Changing a minibinder against a bacterial CinA C-terminal domain

The target was a bacterial CinA C-terminal domain-containing protein.

Target sequence: MNENVYALAKKLGDLCLEKKITLAVAESCTGGMLSACLTEVPGSSKWFQGGVVAYSNFLKENLLNVSAAVLKNHGAVSEETAKAMVKGVLEKTRATVALSITGVAGPGGGSKEKPVGTVCFAIATEAGLLESHTQHFLSGREAIRHHSVVFAIMDLIRIIQLH

Starting binder sequence: EEEEDEEDLLDKFPKIVKKFKNMNPDEREKEIEKVDENAGSEEEEELALILRIMLVGLNKKDKISDEWFEVFKEIVKDILEKAKK

Co-folded model of the target and the binder:
Amino acid sequence: MNENVYALAKKLGDLCLEKKITLAVAESCTGGMLSACLTEVPGSSKWFQGGVVAYSNFLKENLLNVSAAVLKNHGAVSEETAKAMVKGVLEKTRATVALSITGVAGPGGGSKEKPVGTVCFAIATEAGLLESHTQHFLSGREAIRHHSVVFAIMDLIRIIQLH
Amino acid sequence: EEEEDEEDLLDKFPKIVKKFKNMNPDEREKEIEKVDENAGSEEEEELALILRIMLVGLNKKDKISDEWFEVFKEIVKDILEKAKK
């Protein structure tokens, strides 16, 4: 694992322990890479509840309670779907903070509205925060997946520092 | 883009952060796209990611923006120290 990614994951874990936060994630295009990075930190079981890899729409529906209407109306790569995914994983895991990722890693699967590199993130907390945003990463499949993981860790650090 | 080739991204990072604080959201989006297009090294790509997360915080009008930057200033220092070694 990249030393900078490990340092970020370690920082996140330290913040979670300090603030008595438990974390869960819902992944799609990253395929479990975020969960893998987080679990590299020794003692992560004290703050990381786990991750769900909902790679198909069927699993988004059945594991995370993402509605068929959200998927039909907005597509799997959307802030609406990311928000539904993060709500689902927060509820299923009973974590205090959750983050979701869904995006187009490529090389195929893009459109003019959602080109390759479009990645949607959402964060939810048990206190009622629900935030989403979209990033447009440039580069190939491997870099898009990696940058999504690094960005997600930074986004969690941001949110946890606010609270 | 061939503007301002005298400085690389690592030297420009503190100026870029200050510049972003004075922009509106649309201006911030255009700037990060330029930074991302011009990132040529792993270190520059990592700094671009830090800029992206700072943009999210600024656009969301995070109440603790100074503490926000302080946390990520330490990460930037670590990246810059590694790049010099």

Every structure and every effect on binding described here was computed, and none was measured.

The first round made E29R+L49M+D62L in the binder. E29 had grazed the target's H136, L49 in helix 3 had nestled against target F137, H147, V150 and M154, and the loop residue D62 had formed a salt bridge with target R158. The predicted effect was strongly negative. The variant could not be placed reliably on the target. Losing the salt bridge or reshaping a hydrophobic contact could each have been responsible.

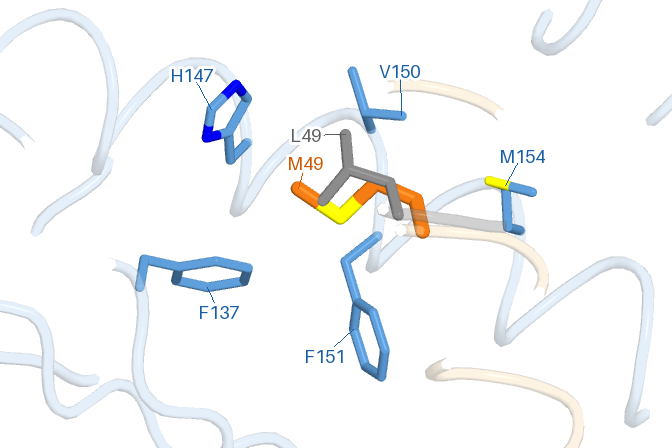
L49M beside target F137, H147, V150, F151 and M154, with the old side chain gray, the new one orange and target residues blue. The close-ups each come from a single predicted structure, whose polar contacts are dashed; a bond that most other predictions lack is treated as absent in the text.

Next came E33Q, at a helix 2 glutamate with no consistent hold on the target. This was a better predicted binder and became the reference. Q33 made a hydrogen bond to the backbone of target H136. An amide can donate a hydrogen bond where a carboxylate cannot, which probably explained the gain.

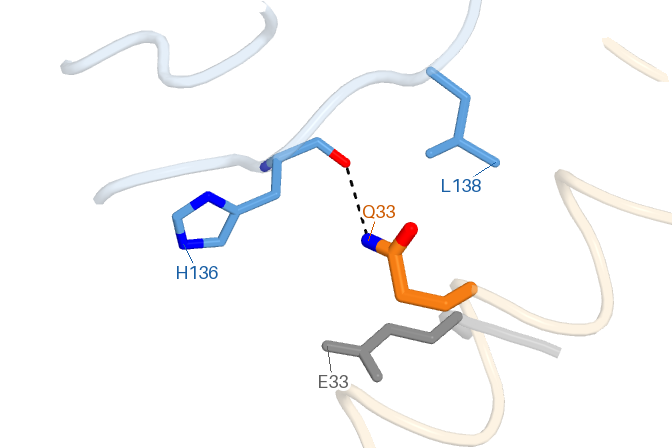
E33Q near target H136 and L138.

D36A shortened a helix 2 residue that had rested against target L138. Predicted binding was essentially unchanged, and the change was not kept. Alanine still reached L138, so the contact apparently had little need of the carboxylate.

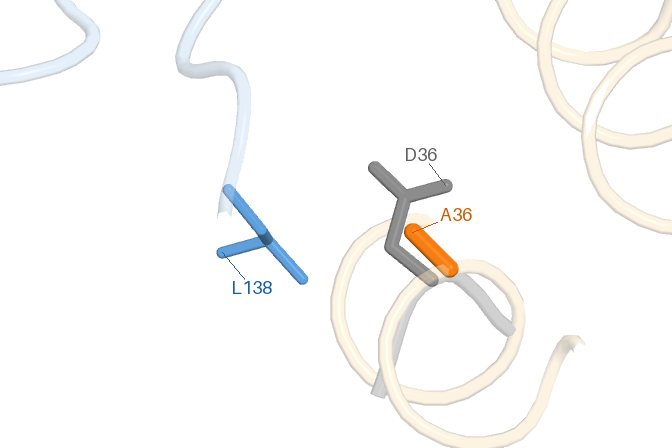
D36A beside target L138.

In E37D+L49Q+E74Q, binder E37 had leaned on target L138, L49 had filled the patch around target F137 and V150, and E74 in helix 4 had no regular partner. The combination was predicted to weaken binding greatly, and no dependable complex emerged. A polar amide in that largely hydrophobic patch was the likeliest cause, though it was not tested alone.

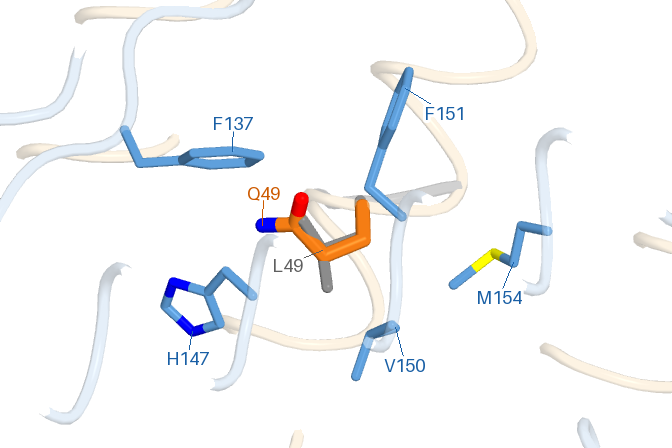
L49Q among target F137, H147, V150, F151 and M154.

E43D trimmed a helix 3 glutamate that had made no lasting contact with the target. The result was a much poorer predicted binder. D43 made none either, while binder I75 lost touch with target L8. The contacts hardly explained so large an effect, although aspartate does suit a helix less well than glutamate.

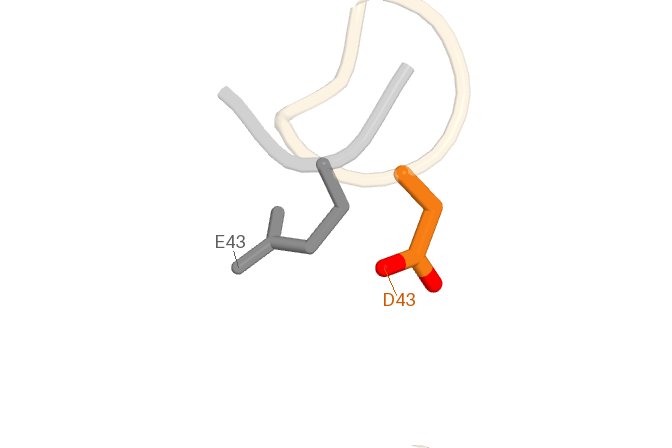
E43D, with no target residue close enough to be drawn.

The following round was E37L+E42N+E67N. Besides E37 on target L138, this involved two faint contacts, binder E42 with target N2 and binder E67 with target Q161. Here the predicted effect was large and negative. L37 met target F137 instead, N42 still skimmed N2, and N67 lost its contact. Binder Q33 gained a hydrogen bond to the target's T134 backbone, but binder D36, E45 and L49 came away from target L138, H147 and F137, respectively. The binder seemed to have settled into a less favorable position.

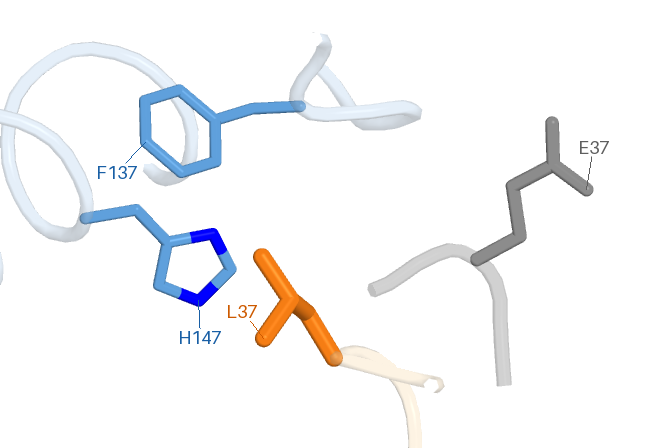
E37L with target F137 and H147, the old binder laid onto the new pose.

E46T+I53A+K85Q altered two helix 3 residues and the binder's C-terminus. E46 had been hydrogen-bonded to target N4, I53 had pressed against target F151, M154, D155 and R158, and K85 had been free. Together the changes were predicted to strengthen binding, and all were carried into the new reference. T46 only brushed N4 and L8, A53 kept F151 and M154, and Q85 stayed free. In helix 4, binder F72 gained target R158, and I75 exchanged target L8 for M154 and I157. Binder E45 and L49 gave up target H147 and M154, respectively. Smaller side chains may have let the helices seat differently, but no single change could be credited.

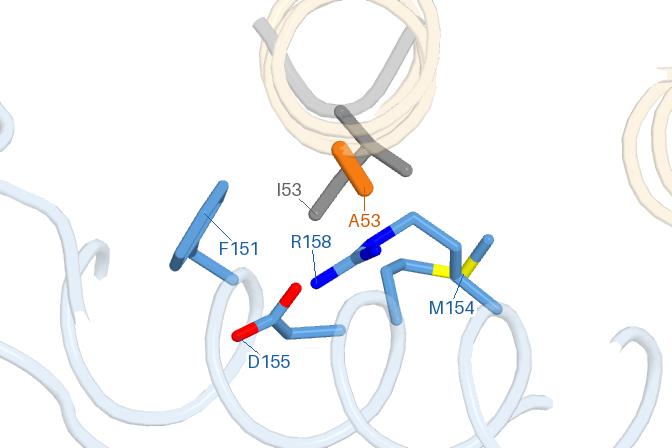
I53A facing target F151, M154, D155 and R158.

Then came A53Q+V56Y+K63V. Binder A53 had sat on target F151 and M154, V56 on target H133, F151 and R158, and the loop residue K63 had just reached target L162. Binding was predicted to be far weaker. Q53 and Y56 made new hydrogen bonds to target D155 and E131, respectively, while V63 touched nothing consistently. However, binder Q33 and K60 lost their bonds to the target backbone, and D36 left target L138. The bulkier side chains may have propped helix 3 away, costing more than their hydrogen bonds returned.

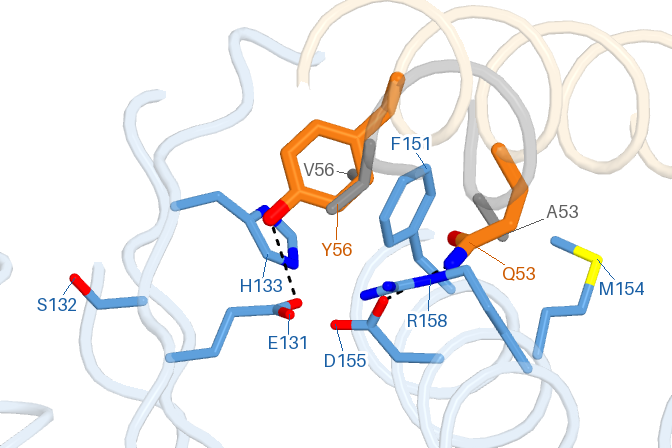
V56Y and A53Q with target E131, H133, F151, M154, D155 and R158.

I50R replaced a helix 3 isoleucine that had lain against target M154. It gave a far poorer predicted binder, with no trustworthy placement on the target. A long, charged side chain was presumably hard to accommodate in this nonpolar spot.

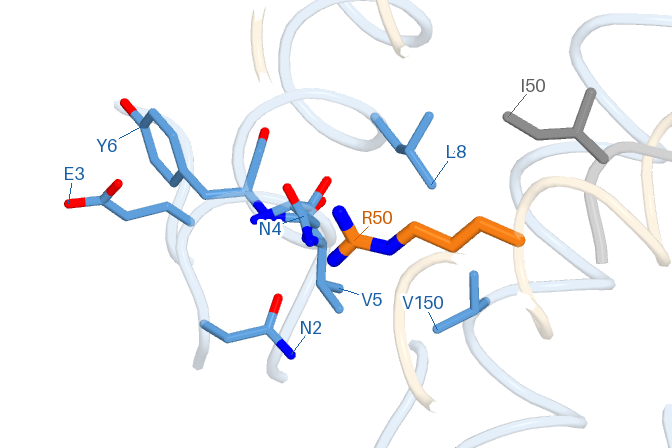
I50R near target N4, V5, L8 and V150, the variant laid onto the earlier design's pose.

With E42Q+L49E+V71A, the binder residues concerned were E42, hydrogen-bonded to target N2, L49, against target F137, H147 and V150, and V71, against target Q161. The predicted effect was again heavily negative, and the binding mode was left uncertain. Burying a carboxylate at position 49 would be costly, though the other changes may have contributed.

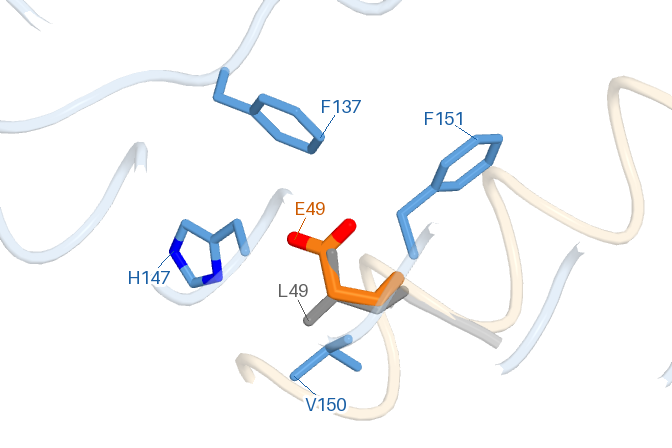
L49E among target F137, H147, V150 and F151.

P25A+L49A+I50M combined a helix 2 proline that had no stable target contact with L49 and its neighbor I50, which had touched target M154. This was a poorer predicted binder. A25 stayed uninvolved, A49 kept target H147 and V150 but lost F137, and M50 reached target L8 as well as M154. Binder E45 and T46 gained hydrogen bonds to target H147 and H146, respectively, while V56 and F72 slipped off target R158 and W68 off target Q161. The new contacts apparently did not make up for the lost packing.

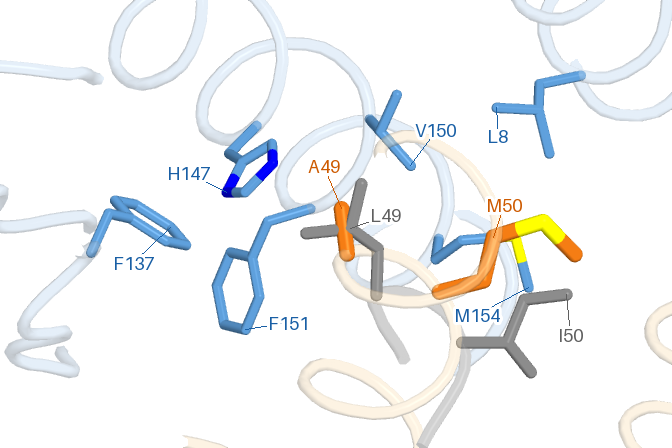
L49A and I50M with target L8, F137, H147, V150, F151 and M154.

R52F changed a helix 3 arginine that had hydrogen-bonded to target Q135 and the H136 backbone while lying along target F137 and F151. The change was predicted to weaken binding severely, and no convincing complex was found. Phenylalanine might have suited the aromatic neighbors, but it could not supply the hydrogen bonds.

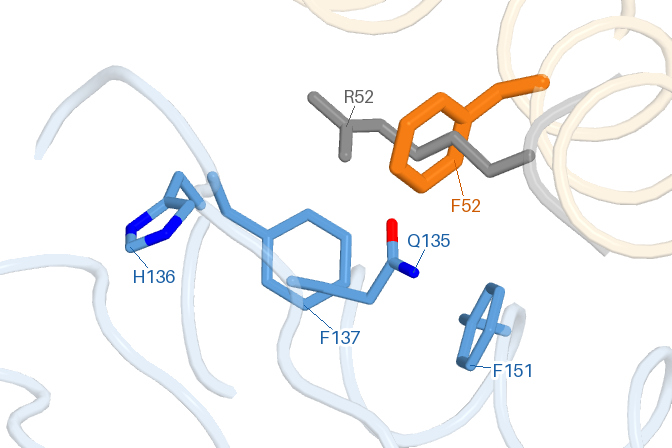
R52F near target Q135, H136, F137 and F151, the variant laid onto the earlier design's pose.

The next pair was G57S+W68F. Binder G57 in helix 3 had scarcely met target R158, and W68 in helix 4 had covered target R158, Q161 and L162. The predicted effect was strongly positive, and this design became the reference. S57 formed a hydrogen bond with R158, while F68 retained the tryptophan's partners. The added bond, a steadier helix without glycine, or a neater fit of the smaller ring could each have helped, and the round did not separate them.

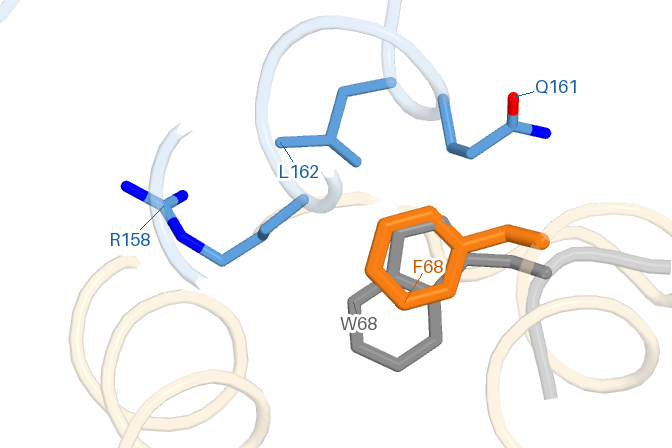
W68F against target R158, Q161 and L162.

E42D+K82L+A83K involved the fringe of the interface. Binder E42 had lightly touched target N2 and N4, K82 had skimmed target A7, and A83 had no partner. The variant was a much poorer predicted binder. D42 still grazed N2, L82 met target E3, and K83 remained free. Binder I50 and I75 gained target L8, but Q33 lost its backbone bond, L49 lost target F137, and R52 lost target F151. Changes at the edge seemed to have disturbed the center, though the contacts did not show how.

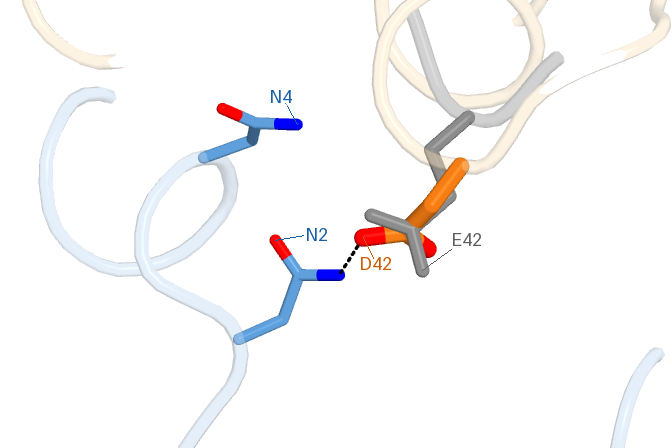
E42D near target N2 and N4.

R52E+I64V reversed the charge of the binder arginine bonded to target Q135 and H136, and shortened a loop residue in marginal contact with target L162. Predicted binding weakened sharply, with no reliable arrangement of the two chains. Glutamate lacks arginine's reach and its hydrogen-bond donors, making R52E the more likely cause.

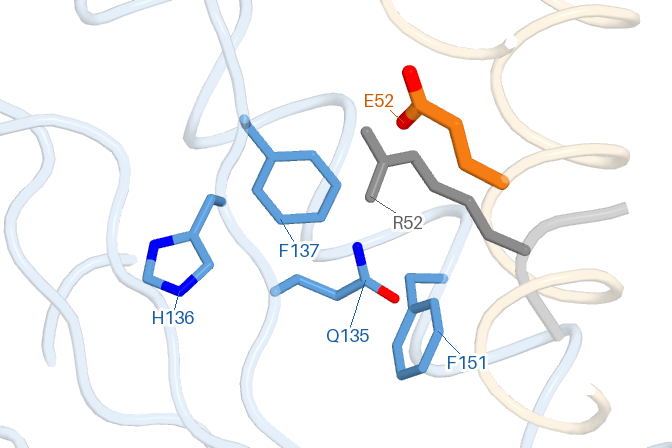
R52E near target Q135, H136, F137 and F151.

In L49A+I79T+A83K, binder L49 had again been against target F137, H147 and V150, I79 in helix 4 had rested on target N4, and A83 had been clear of the target. The predicted effect was large and negative. A49 lost F137, T79 added a hydrogen bond to N4, and K83 found no partner. Binder T46 bonded to target H146, but Q33 lost its backbone bond and F68 left target Q161 and L162. Polar gains at one end seemingly could not offset loosening elsewhere.

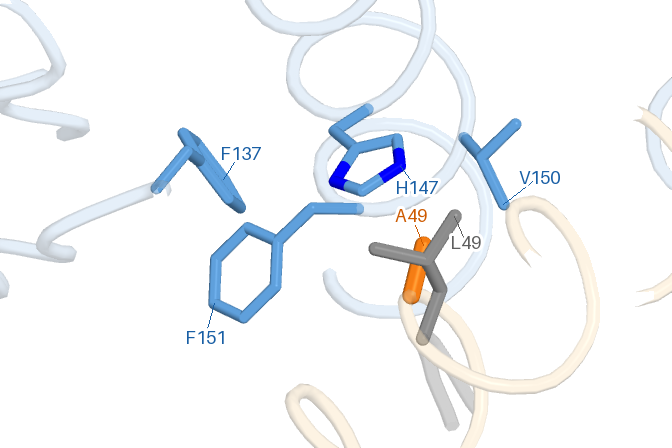
L49A with target F137, H147, V150 and F151.

R52L+I75F+I79Q changed the binder's R52 together with I75, which had contacted target K11, M154 and I157, and I79, which had contacted target N4. These changes were predicted to weaken binding greatly, and the model could not settle on a complex. Leucine could not replace the arginine's hydrogen bonds, which may have been enough, so little could be concluded about the helix 4 changes.

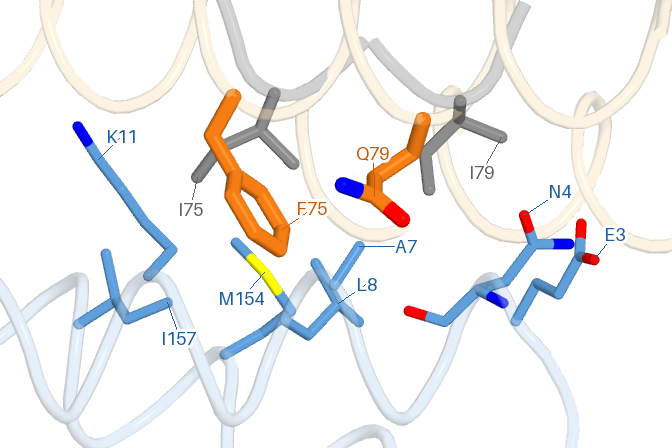
I75F and I79Q near target N4, A7, L8, K11, M154 and I157, the variant laid onto the earlier design's pose.

L49A was then made alone, removing the leucine that had spanned target F137, H147 and V150. It produced a far poorer predicted binder. A49 kept only V150. Binder A53 and I75 gained target F151 and L8, respectively, but the S57 hydrogen bond and D62 salt bridge to target R158 both disappeared. The leucine therefore appeared to set the position of helix 3 as well as fill its own patch.

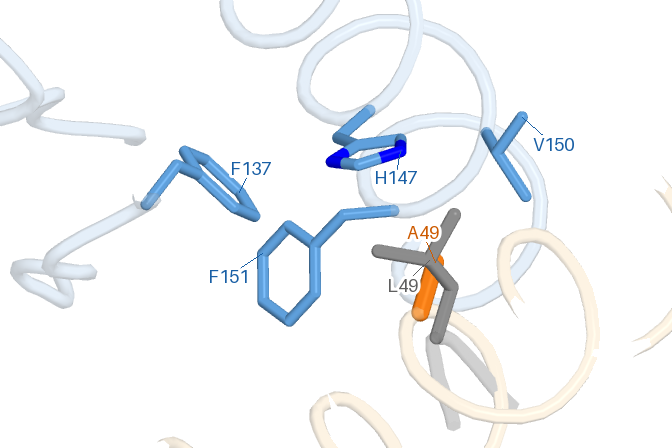
L49A beside target F137, H147, V150 and F151.

The best design overall was the reference reached with G57S+W68F. It carried E33Q+E46T+I53A+G57S+W68F+K85Q and was a far better predicted binder than the start, with a confidently modelled interface.

Final binder sequence: EEEEDEEDLLDKFPKIVKKFKNMNPDEREKEIQKVDENAGSEEEETLALILRAMLVSLNKKDKISDEFFEVFKEIVKDILEKAKQ

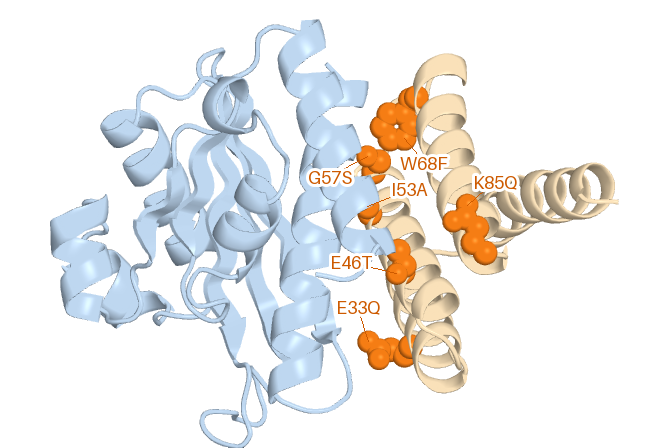
The final complex, with the target pale blue, the binder pale orange and side chains that differ from the start as orange spheres.

For this target, the predictions favored a hydrophobic center on binder helix 3, with leucine at 49 against target F137, H147 and V150, and isoleucine at 50 against target M154. Along the target's strand they favored hydrogen-bond donors, namely glutamine at 33 and above all arginine at 52, with K60 also bonding to the backbone. The best design had compact residues at 53 and 56, held target R158 with S57 and D62, and laid F68, V71, F72 and I75 along the target helix running from M154 to L162. Several of these were changed only in combination or not at all, so their individual worth remained uncertain.

The predictions disfavored every variant that replaced L49 or R52, as well as arginine at 50, added bulk at 53 and 56 together, and aspartate at 43 despite its lack of contacts. New hydrogen bonds were generally not favored when they came at the expense of the central packing or the existing bonds to the target backbone.